# An antibody Fv against Thor profilin

The binder covers a patch of Thor profilin, from a Thorarchaeota archaeon, made up of one face of a helix near the N-terminus, the neighboring strands, and a loop bearing asparagine and tryptophan.

Target sequence: MSDPVMDAYTQAYNSSGNMVQAFGVISESGQVLWQSNNWDLTADASTLMSAVKSRASSVIQNQVKYSTMRSTPESLVARNVQGSGILILTKIDTTSDRWVVAWADAQAQPDGVYVDVDRAAKTLRGKI

Starting Fv: VH: EVTLKESGPALVKPTQTLTLTCTFSGFRLGTIFVSIGWIRQPPGKALEWLANIDATDKKSYNPSLKNRLTISKDTSKNQVVLTMTNMDPVDTATYYCARIEPLAIGVWGQGTMVTVSS VL: DIQMTQSPSSLSASVGDRVTITCLASEDIEKLLAWYQQKPGKAPKLLIYAASYLESGVPSRFSGSGSGTDYTLTISSLQPEDFATYYCQQYQLLPLTFGGGTKVEIK

Structure prediction before any mutation:
Amino acid sequence: MSDPVMDAYTQAYNSSGNMVQAFGVISESGQVLWQSNNWDLTADASTLMSAVKSRASSVIQNQVKYSTMRSTPESLVARNVQGSGILILTKIDTTSDRWVVAWADAQAQPDGVYVDVDRAAKTLRGKI
Amino acid sequence: EVTLKESGPALVKPTQTLTLTCTFSGFRLGTIFVSIGWIRQPPGKALEWLANIDATDKKSYNPSLKNRLTISKDTSKNQVVLTMTNMDPVDTATYYCARIEPLAIGVWGQGTMVTVSS
Amino acid sequence: DIQMTQSPSSLSASVGDRVTITCLASEDIEKLLAWYQQKPGKAPKLLIYAASYLESGVPSRFSGSGSGTDYTLTISSLQPEDFATYYCQQYQLLPLTFGGGTKVEIK
């Protein structure tokens, strides 16, 4: 689990020009399967998955509110209104219950950094 | 374009408190996953991490020195301050401030030499 | 605390030589390892992050590899400007810790 996910995180960090700064893998039931050493998702994973499933207009993570920019059944991109960052969720595989969650610097372009995260998430197919 | 510069006394007497200021430019300390940190290097010896502070005022200290270290910031001035109490000749070193990024210490200041002697 | 054991402590090599420096962590650091170059009187400069990713502007003769506890920095063809001391550093756990350094001298 950890080696492929660390590689995906590092890929997203690199391809985004260091904008992707935290990374994790969570299940639809709210279990944290992996998290980068700088980000504790344990208290938030269930809330994040609920926001995706309900297509919520906002989501709170670590007491920070993010306004949803785009939401689909397989993804959510949200931005903090005070400019602290961009929260990104994307489903690894349509047949899996596993999602990548990532955080990107507020200066990142949301569409571009979403692509970096989603590409990295796709590398996990068949490996976790 | 990102720079950090250390300032403070070059000479400190034993038992005195050292105060160092890091002034940085080219970025603001605004993301929770980027910190400003302090690292020191005694002459001819290895690097030693001292402390970090992030945008939310979360602080981390080297446990071997935590009783002697205080880190603080003034975001309006783009400054971070390190205070180290009860200085001793073994604390003679070059002190660096640095931008601590998620996967590396990405940018270092030029360093300032601090000598502790009678 | 995670201890970083770096070897050799020093080496001499000729221009054009392949140089290999090893760093051993006391426990699994999951590729959370960086390499720095330091020239006399200067601050360290980041070369490699995440064990194998080259920092922007660093010459391609530098490469890193490893996983778990064992990591390697390689200079494929040593140049005169590569005279320096090299440090590894783990960032898996606080306190952040560095290897003891490898001084590379050009013959």

Numbering is sequential along each chain and follows no antibody scheme. Binder residues carry the label VH or VL, and unlabeled residues belong to the target. Nothing here is measured: the structures and the effects on binding are computed, and are best read as plausible estimates.

At the start, VL lies along the helix from M6 to N14 and also hydrogen-bonds to N37 in the loop. VH meets the helix at Y9, T10 and Y13, the strands at Q21, A22 and W103, and the loop at N38 and W39. Each candidate is made from, and compared with, the best design so far, called the parent.

## CDR-L1, CDR-L2 and CDR-H1

The first candidate is VL E30N/A50Y. In the parent, VL E30 grazes S2, M6 and W34, while VL A50 rests against T10. The calculation disfavors the pair. VL N30 has no lasting contact, and VL Y50 covers M6 and T10 and hydrogen-bonds to D7. Some hydrogen bonds appear elsewhere, but VL L32 loses M6, VH L103 loses Y9 and VH F33 loses Q21. The large ring may displace its neighbors from the helix, although the two changes cannot be separated.

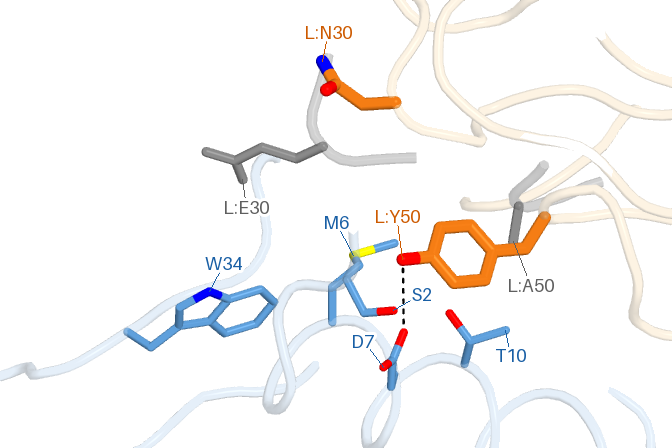
VL E30N/A50Y near M6, D7 and T10, with old side chains in gray, new ones in orange and target residues in blue. Each close-up shows one of several predicted models, with close polar atoms joined by dashes; the text goes by what most predictions agree on, which may be fewer bonds.

VH T31K/V34Q alters two positions in CDR-H1. VH T31 hydrogen-bonds to Q21 and leans on W103, and VH V34 only brushes Q21. The result is predicted to be neutral, so the parent stays. VH K31 forms a salt bridge with D105, VH Q34 holds no contact, and VH I32 moves against W103. The new charge pair may simply offset the contacts that threonine gives up.

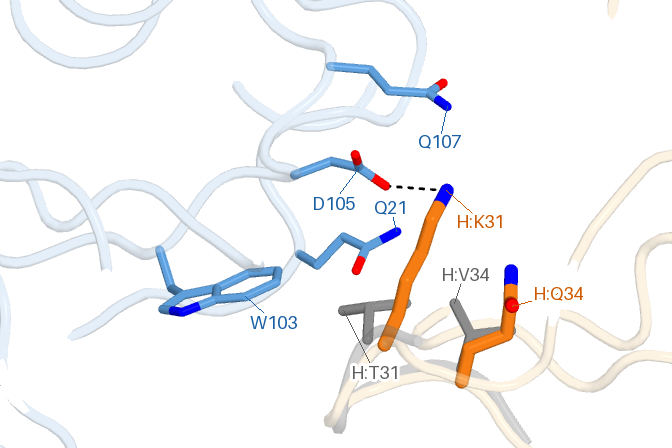
VH T31K/V34Q with target Q21, W103, D105 and Q107.

VL E30L replaces the glutamate that skims S2, M6 and W34 with a hydrophobic side chain. The calculation shows no real preference, and the change is not kept. Leucine makes only glancing contact with M6, while VL L32 gains contact with N37. This edge position seems to engage too little of the target for the swap to matter.

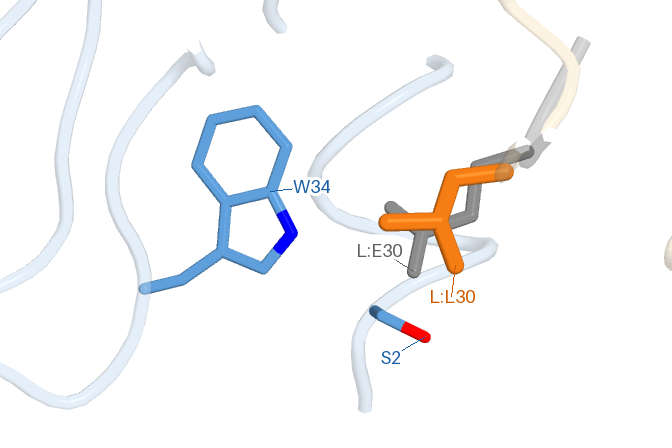
VL E30L with target S2 and W34.

## CDR-H3, CDR-L3 and the rim

VH P102Q changes the CDR-H3 proline that sits against Y13 and Q21, where helix and strand meet. The predicted effect is strongly negative. Glutamine reaches instead to Y9, N37 and N38, hydrogen-bonding to the N38 backbone, and the Fv shifts on the target. VH R99 gains a salt bridge with D105, but VL L32 leaves M6 and VL Y49 loses its bond to N14. Proline's compact ring probably both fits this spot and fixes the shape of the loop.

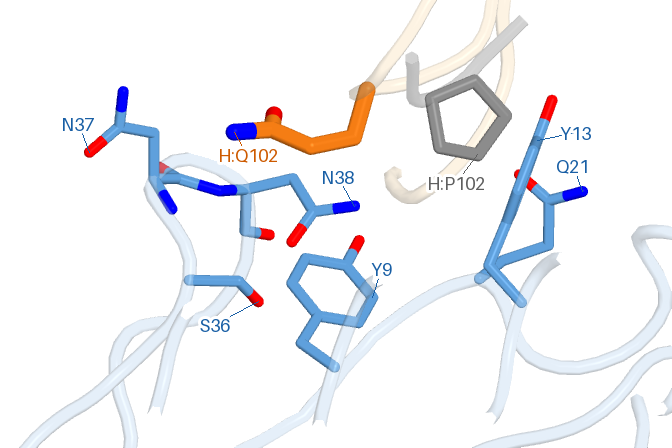
VH P102Q among target Y9, Y13, Q21, N37 and N38.

Next is VL Q92K, at a CDR-L3 residue whose backbone hydrogen-bonds to N37. It is predicted to be deleterious. Lysine keeps only a faint contact with N37, and the bond is gone, as are the contacts of VH F33 with Q21, VH L103 with Y9 and VL L32 with M6. Since the lost bond belongs to the main chain, the side chain presumably acts indirectly, through the way the loop sits.

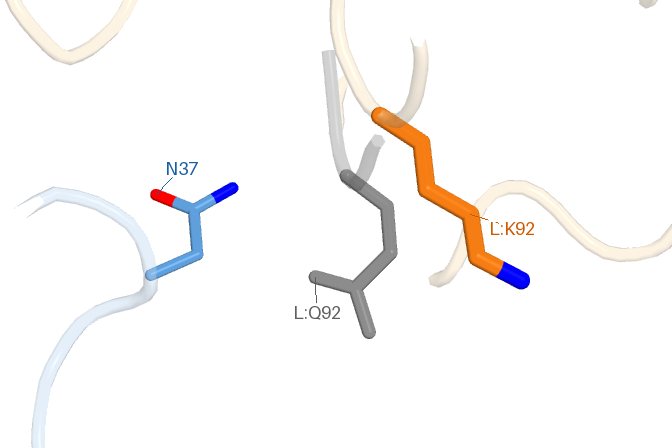
VL Q92K beside target N37.

VH G30T adds a side chain to a CDR-H1 glycine that has no persistent contact with the target. The calculation slightly favors it, and this candidate becomes the parent. Threonine does not engage the target either, so the contacts do not explain the gain. Reduced flexibility in the loop is one possibility.

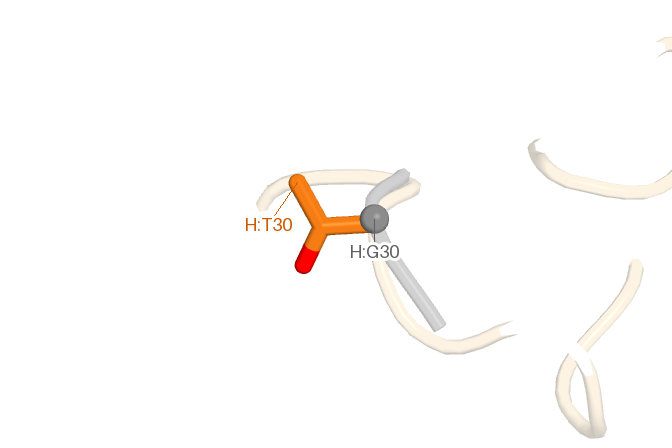
VH G30T, with no target residue near enough to be drawn.

VH V34A is then combined with VL Q92L. The valine lightly touches Q21, and the glutamine makes the backbone bond to N37. Together the changes are predicted to be strongly deleterious. VH A34 is out of contact and VL L92 loses the bond, while the salt bridge from VL K31 to D7 and the contact of VH T31 with W103 also disappear. The loss at N37 echoes VL Q92K, but the smaller side chain in VH may share the responsibility.

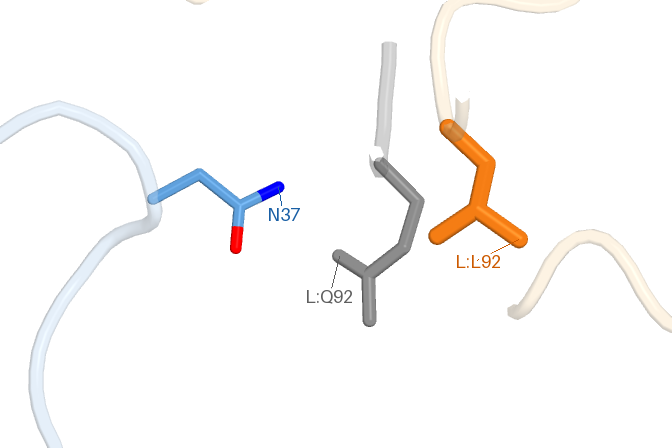
VL Q92L beside target N37.

In VL E30S/Y91N, the old glutamate lies at the fringe of S2, M6 and W34, and the old tyrosine bonds to N37 through its backbone. The predicted effect is positive, and both changes pass into the parent. VL S30 just grazes M6, and VL N91 keeps the same backbone bond. With contacts so similar, there is no evident reason for the gain, and neither change can be credited alone.

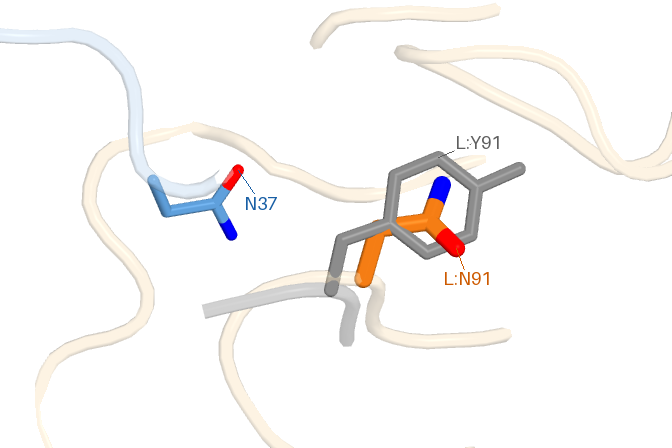
VL Y91N beside target N37.

## The tryptophan patch and the helix face

VH F33Q comes together with VL K31E. The phenylalanine nestles among Q21, A22, N38, W39 and W103, while the lysine touches S2 and forms the salt bridge with D7. This candidate is heavily disfavored by the calculation. VH Q33 retains only A22, W39 and W103, and VL E31 puts a negative charge beside D7. CDR-H3 also loses contacts with Y9 and Y13. Charge repulsion and a polar group in place of the ring are both plausible costs, in unknown proportion.

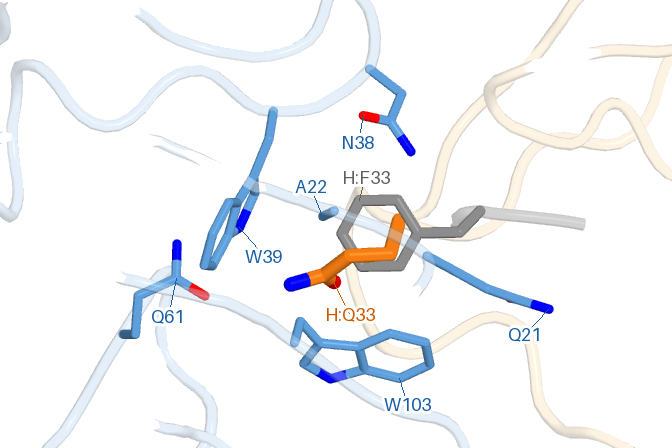
VH F33Q with target Q21, A22, N38, W39 and W103.

VL K31R/Y49H changes that same lysine, next to S2 and D7, and a framework tyrosine that lies against Y13 and hydrogen-bonds to N14. The predicted effect is negligible, and the parent is retained. Arginine pairs with both D3 and D7, histidine reproduces the tyrosine's contacts, and VL A50 loses T10. Both replacements preserve the existing interactions, which likely explains the tolerance. The extra salt bridge brings no apparent net benefit.

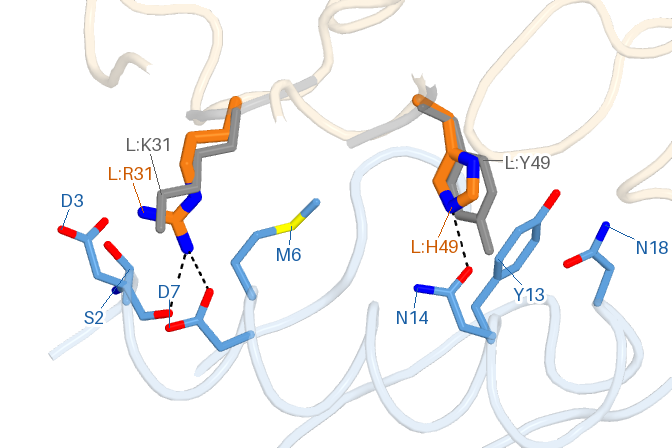
VL K31R/Y49H with target D3, D7, Y13 and N14.

VH F33T, on its own, replaces the ring that spans Q21, A22, N38 and the two tryptophans. The change is predicted to be deleterious. Threonine hydrogen-bonds to Q21 and still touches W103, but no longer reaches A22, N38 or W39. A polar bond is apparently poor compensation for a broad aromatic surface.

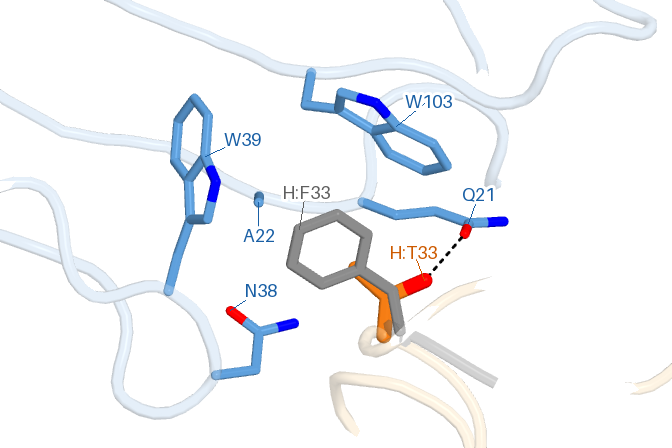
VH F33T with target Q21, A22, N38, W39 and W103.

VL L54R puts a charge on a CDR-L2 position that makes no regular contact with the target. It is predicted to be neutral and is not carried forward. Arginine finds no partner either, as expected for a position outside the interface.

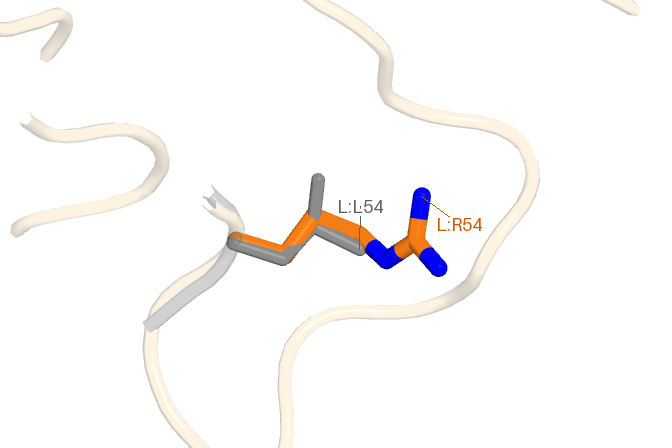
VL L54R, with no target residue within drawing range.

The next candidate joins VH F33R to VL S30E. The phenylalanine occupies the patch around W39 and W103, and the serine is in marginal contact with M6. The predicted effect is negative. Arginine stretches across Q21, A22, W39 and W103 and bonds to the N38 backbone, while the restored glutamate brushes M6 and W34. Placing a charge against this uncharged patch may be costly even when most contacts survive, though the reversion in VL could also contribute.

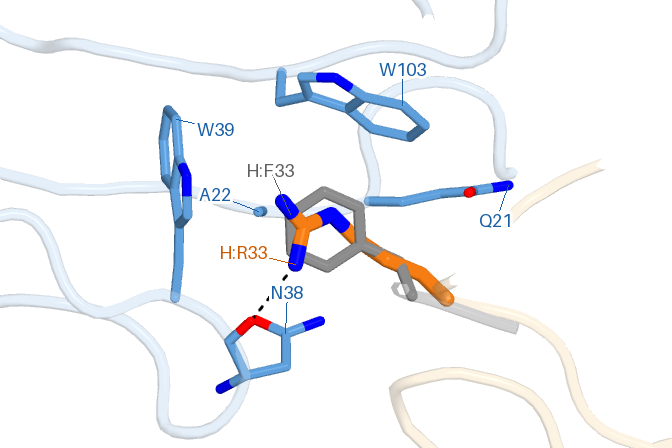
VH F33R with target Q21, A22, N38, W39 and W103.

## Around Q21 and the N37 loop

VH T31V is paired with VL Q92N. In the current parent, the threonine rests on W103 without a steady bond to Q21, and the glutamine's backbone bonds to N37. The calculation is indifferent to the pair, so neither is kept. Valine maintains the W103 contact and asparagine the N37 bond. Valine has threonine's shape, and asparagine, unlike lysine or leucine, keeps an amide at VL 92, which may be why so little changes.

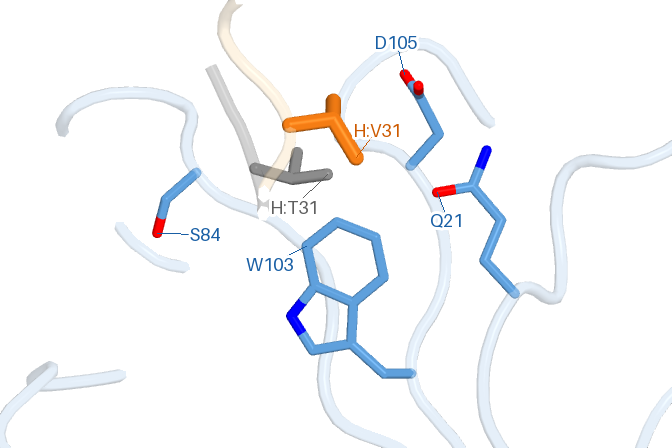
VH T31V with target Q21, S84, W103 and D105.

VH P102S puts a small polar residue in place of the proline that contacts Y13 and Q21. It is strongly disfavored by the calculation. Serine hydrogen-bonds to Y9 and Q21 but gives up Y13. Elsewhere, VH T30 moves against G83 and S84, VH F33 loses Q21, and the salt bridge from VL K31 to D7 breaks. Since both a short and a long polar replacement fare badly, proline's rigidity and nonpolar surface probably count for more than added hydrogen bonds.

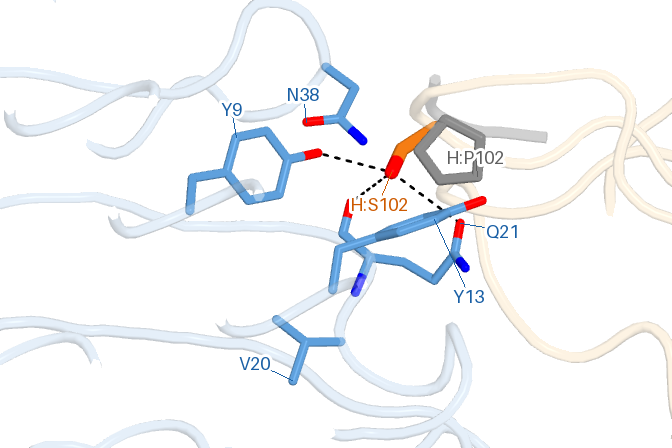
VH P102S among target Y9, Y13, V20, Q21 and N38.

VH T31S removes a methyl group from the threonine lying against W103. This is predicted to be beneficial, and the candidate becomes the parent. Serine keeps W103 and regains the hydrogen bond to Q21 seen in the starting design, while VH I32 now also contacts W103. A smaller, unbranched side chain may let the loop settle closer while offering a hydroxyl, which valine and lysine lack.

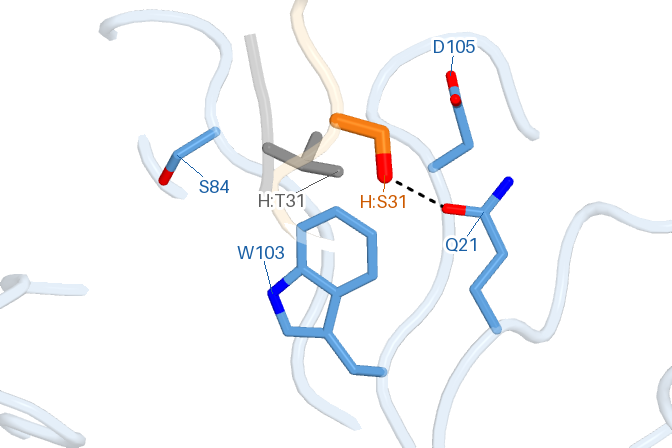
VH T31S with target Q21, S84, W103 and D105.

VH F33L substitutes an aliphatic side chain for the ring touching Q21, A22, N38, W39 and W103. The predicted effect is large and negative. Leucine keeps all these partners except W39, and VH S31 comes away from W103. Hydrophobicity alone seems insufficient, and the reach and flat face of the ring may be needed to engage both tryptophans. The modest loss of contacts only partly explains the size of the effect.

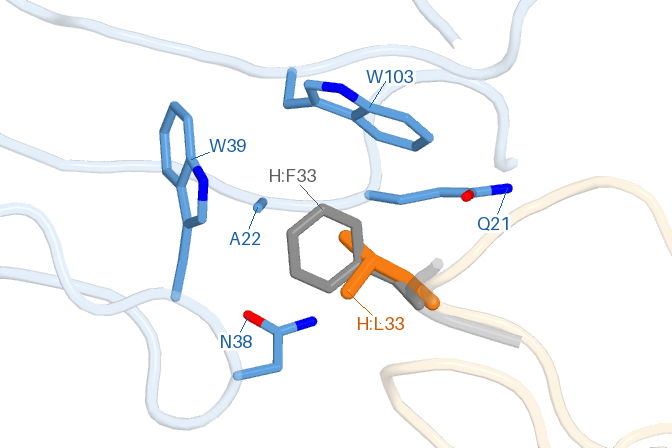
VH F33L with target Q21, A22, N38, W39 and W103.

## The whole interface

The best design carries VH G30T/T31S and VL E30S/Y91N. The calculation favors it over the start by a wide margin, and its interface is predicted with confidence.

Final Fv: VH: EVTLKESGPALVKPTQTLTLTCTFSGFRLTSIFVSIGWIRQPPGKALEWLANIDATDKKSYNPSLKNRLTISKDTSKNQVVLTMTNMDPVDTATYYCARIEPLAIGVWGQGTMVTVSS VL: DIQMTQSPSSLSASVGDRVTITCLASEDISKLLAWYQQKPGKAPKLLIYAASYLESGVPSRFSGSGSGTDYTLTISSLQPEDFATYYCQQNQLLPLTFGGGTKVEIK

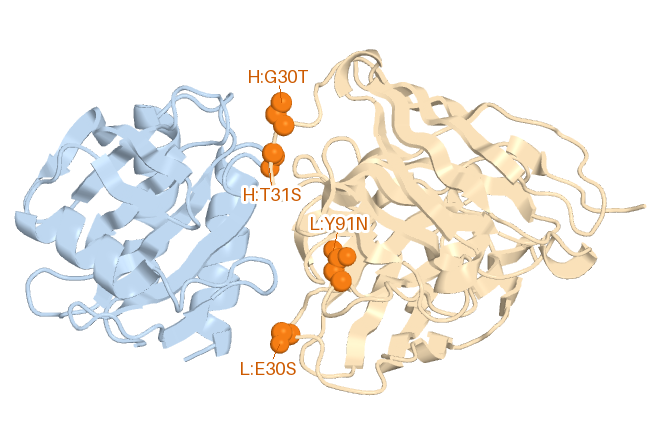
The final complex, with the target in pale blue, the binder in pale orange and the side chains that differ from the start as orange spheres.

The predictions favor a binder built around an aromatic ring at VH 33, against W39 and W103, and a proline at VH 102, against Y13 and Q21. Next to the ring, they prefer a small hydroxyl side chain at VH 31 that can bond to Q21 while touching W103.

Along the helix, the favored designs keep a positive charge at VL 31 opposite D7 and a hydrogen-bonding ring at VL 49 for Y13 and N14. Alanine remains at VL 50, where tyrosine is disfavored as part of a pair. VH L103, VL L32 and VL Y53 cover the rest of this face, though no candidate varies them. At N37, the predictions favor intact backbone bonds from VL 91 and VL 92, with an amide side chain at the latter. VL S30 and VL N91 are favored together, and VH T30 slightly, for reasons the contacts do not show.

The changes to avoid, by the same predictions, are polar, charged or aliphatic replacements for VH F33, polar replacements for VH P102, lysine and possibly leucine at VL 92, and probably an acid facing D7. On this surface, an added hydrogen bond or salt bridge is not expected to improve binding when it comes at the expense of the existing close fit.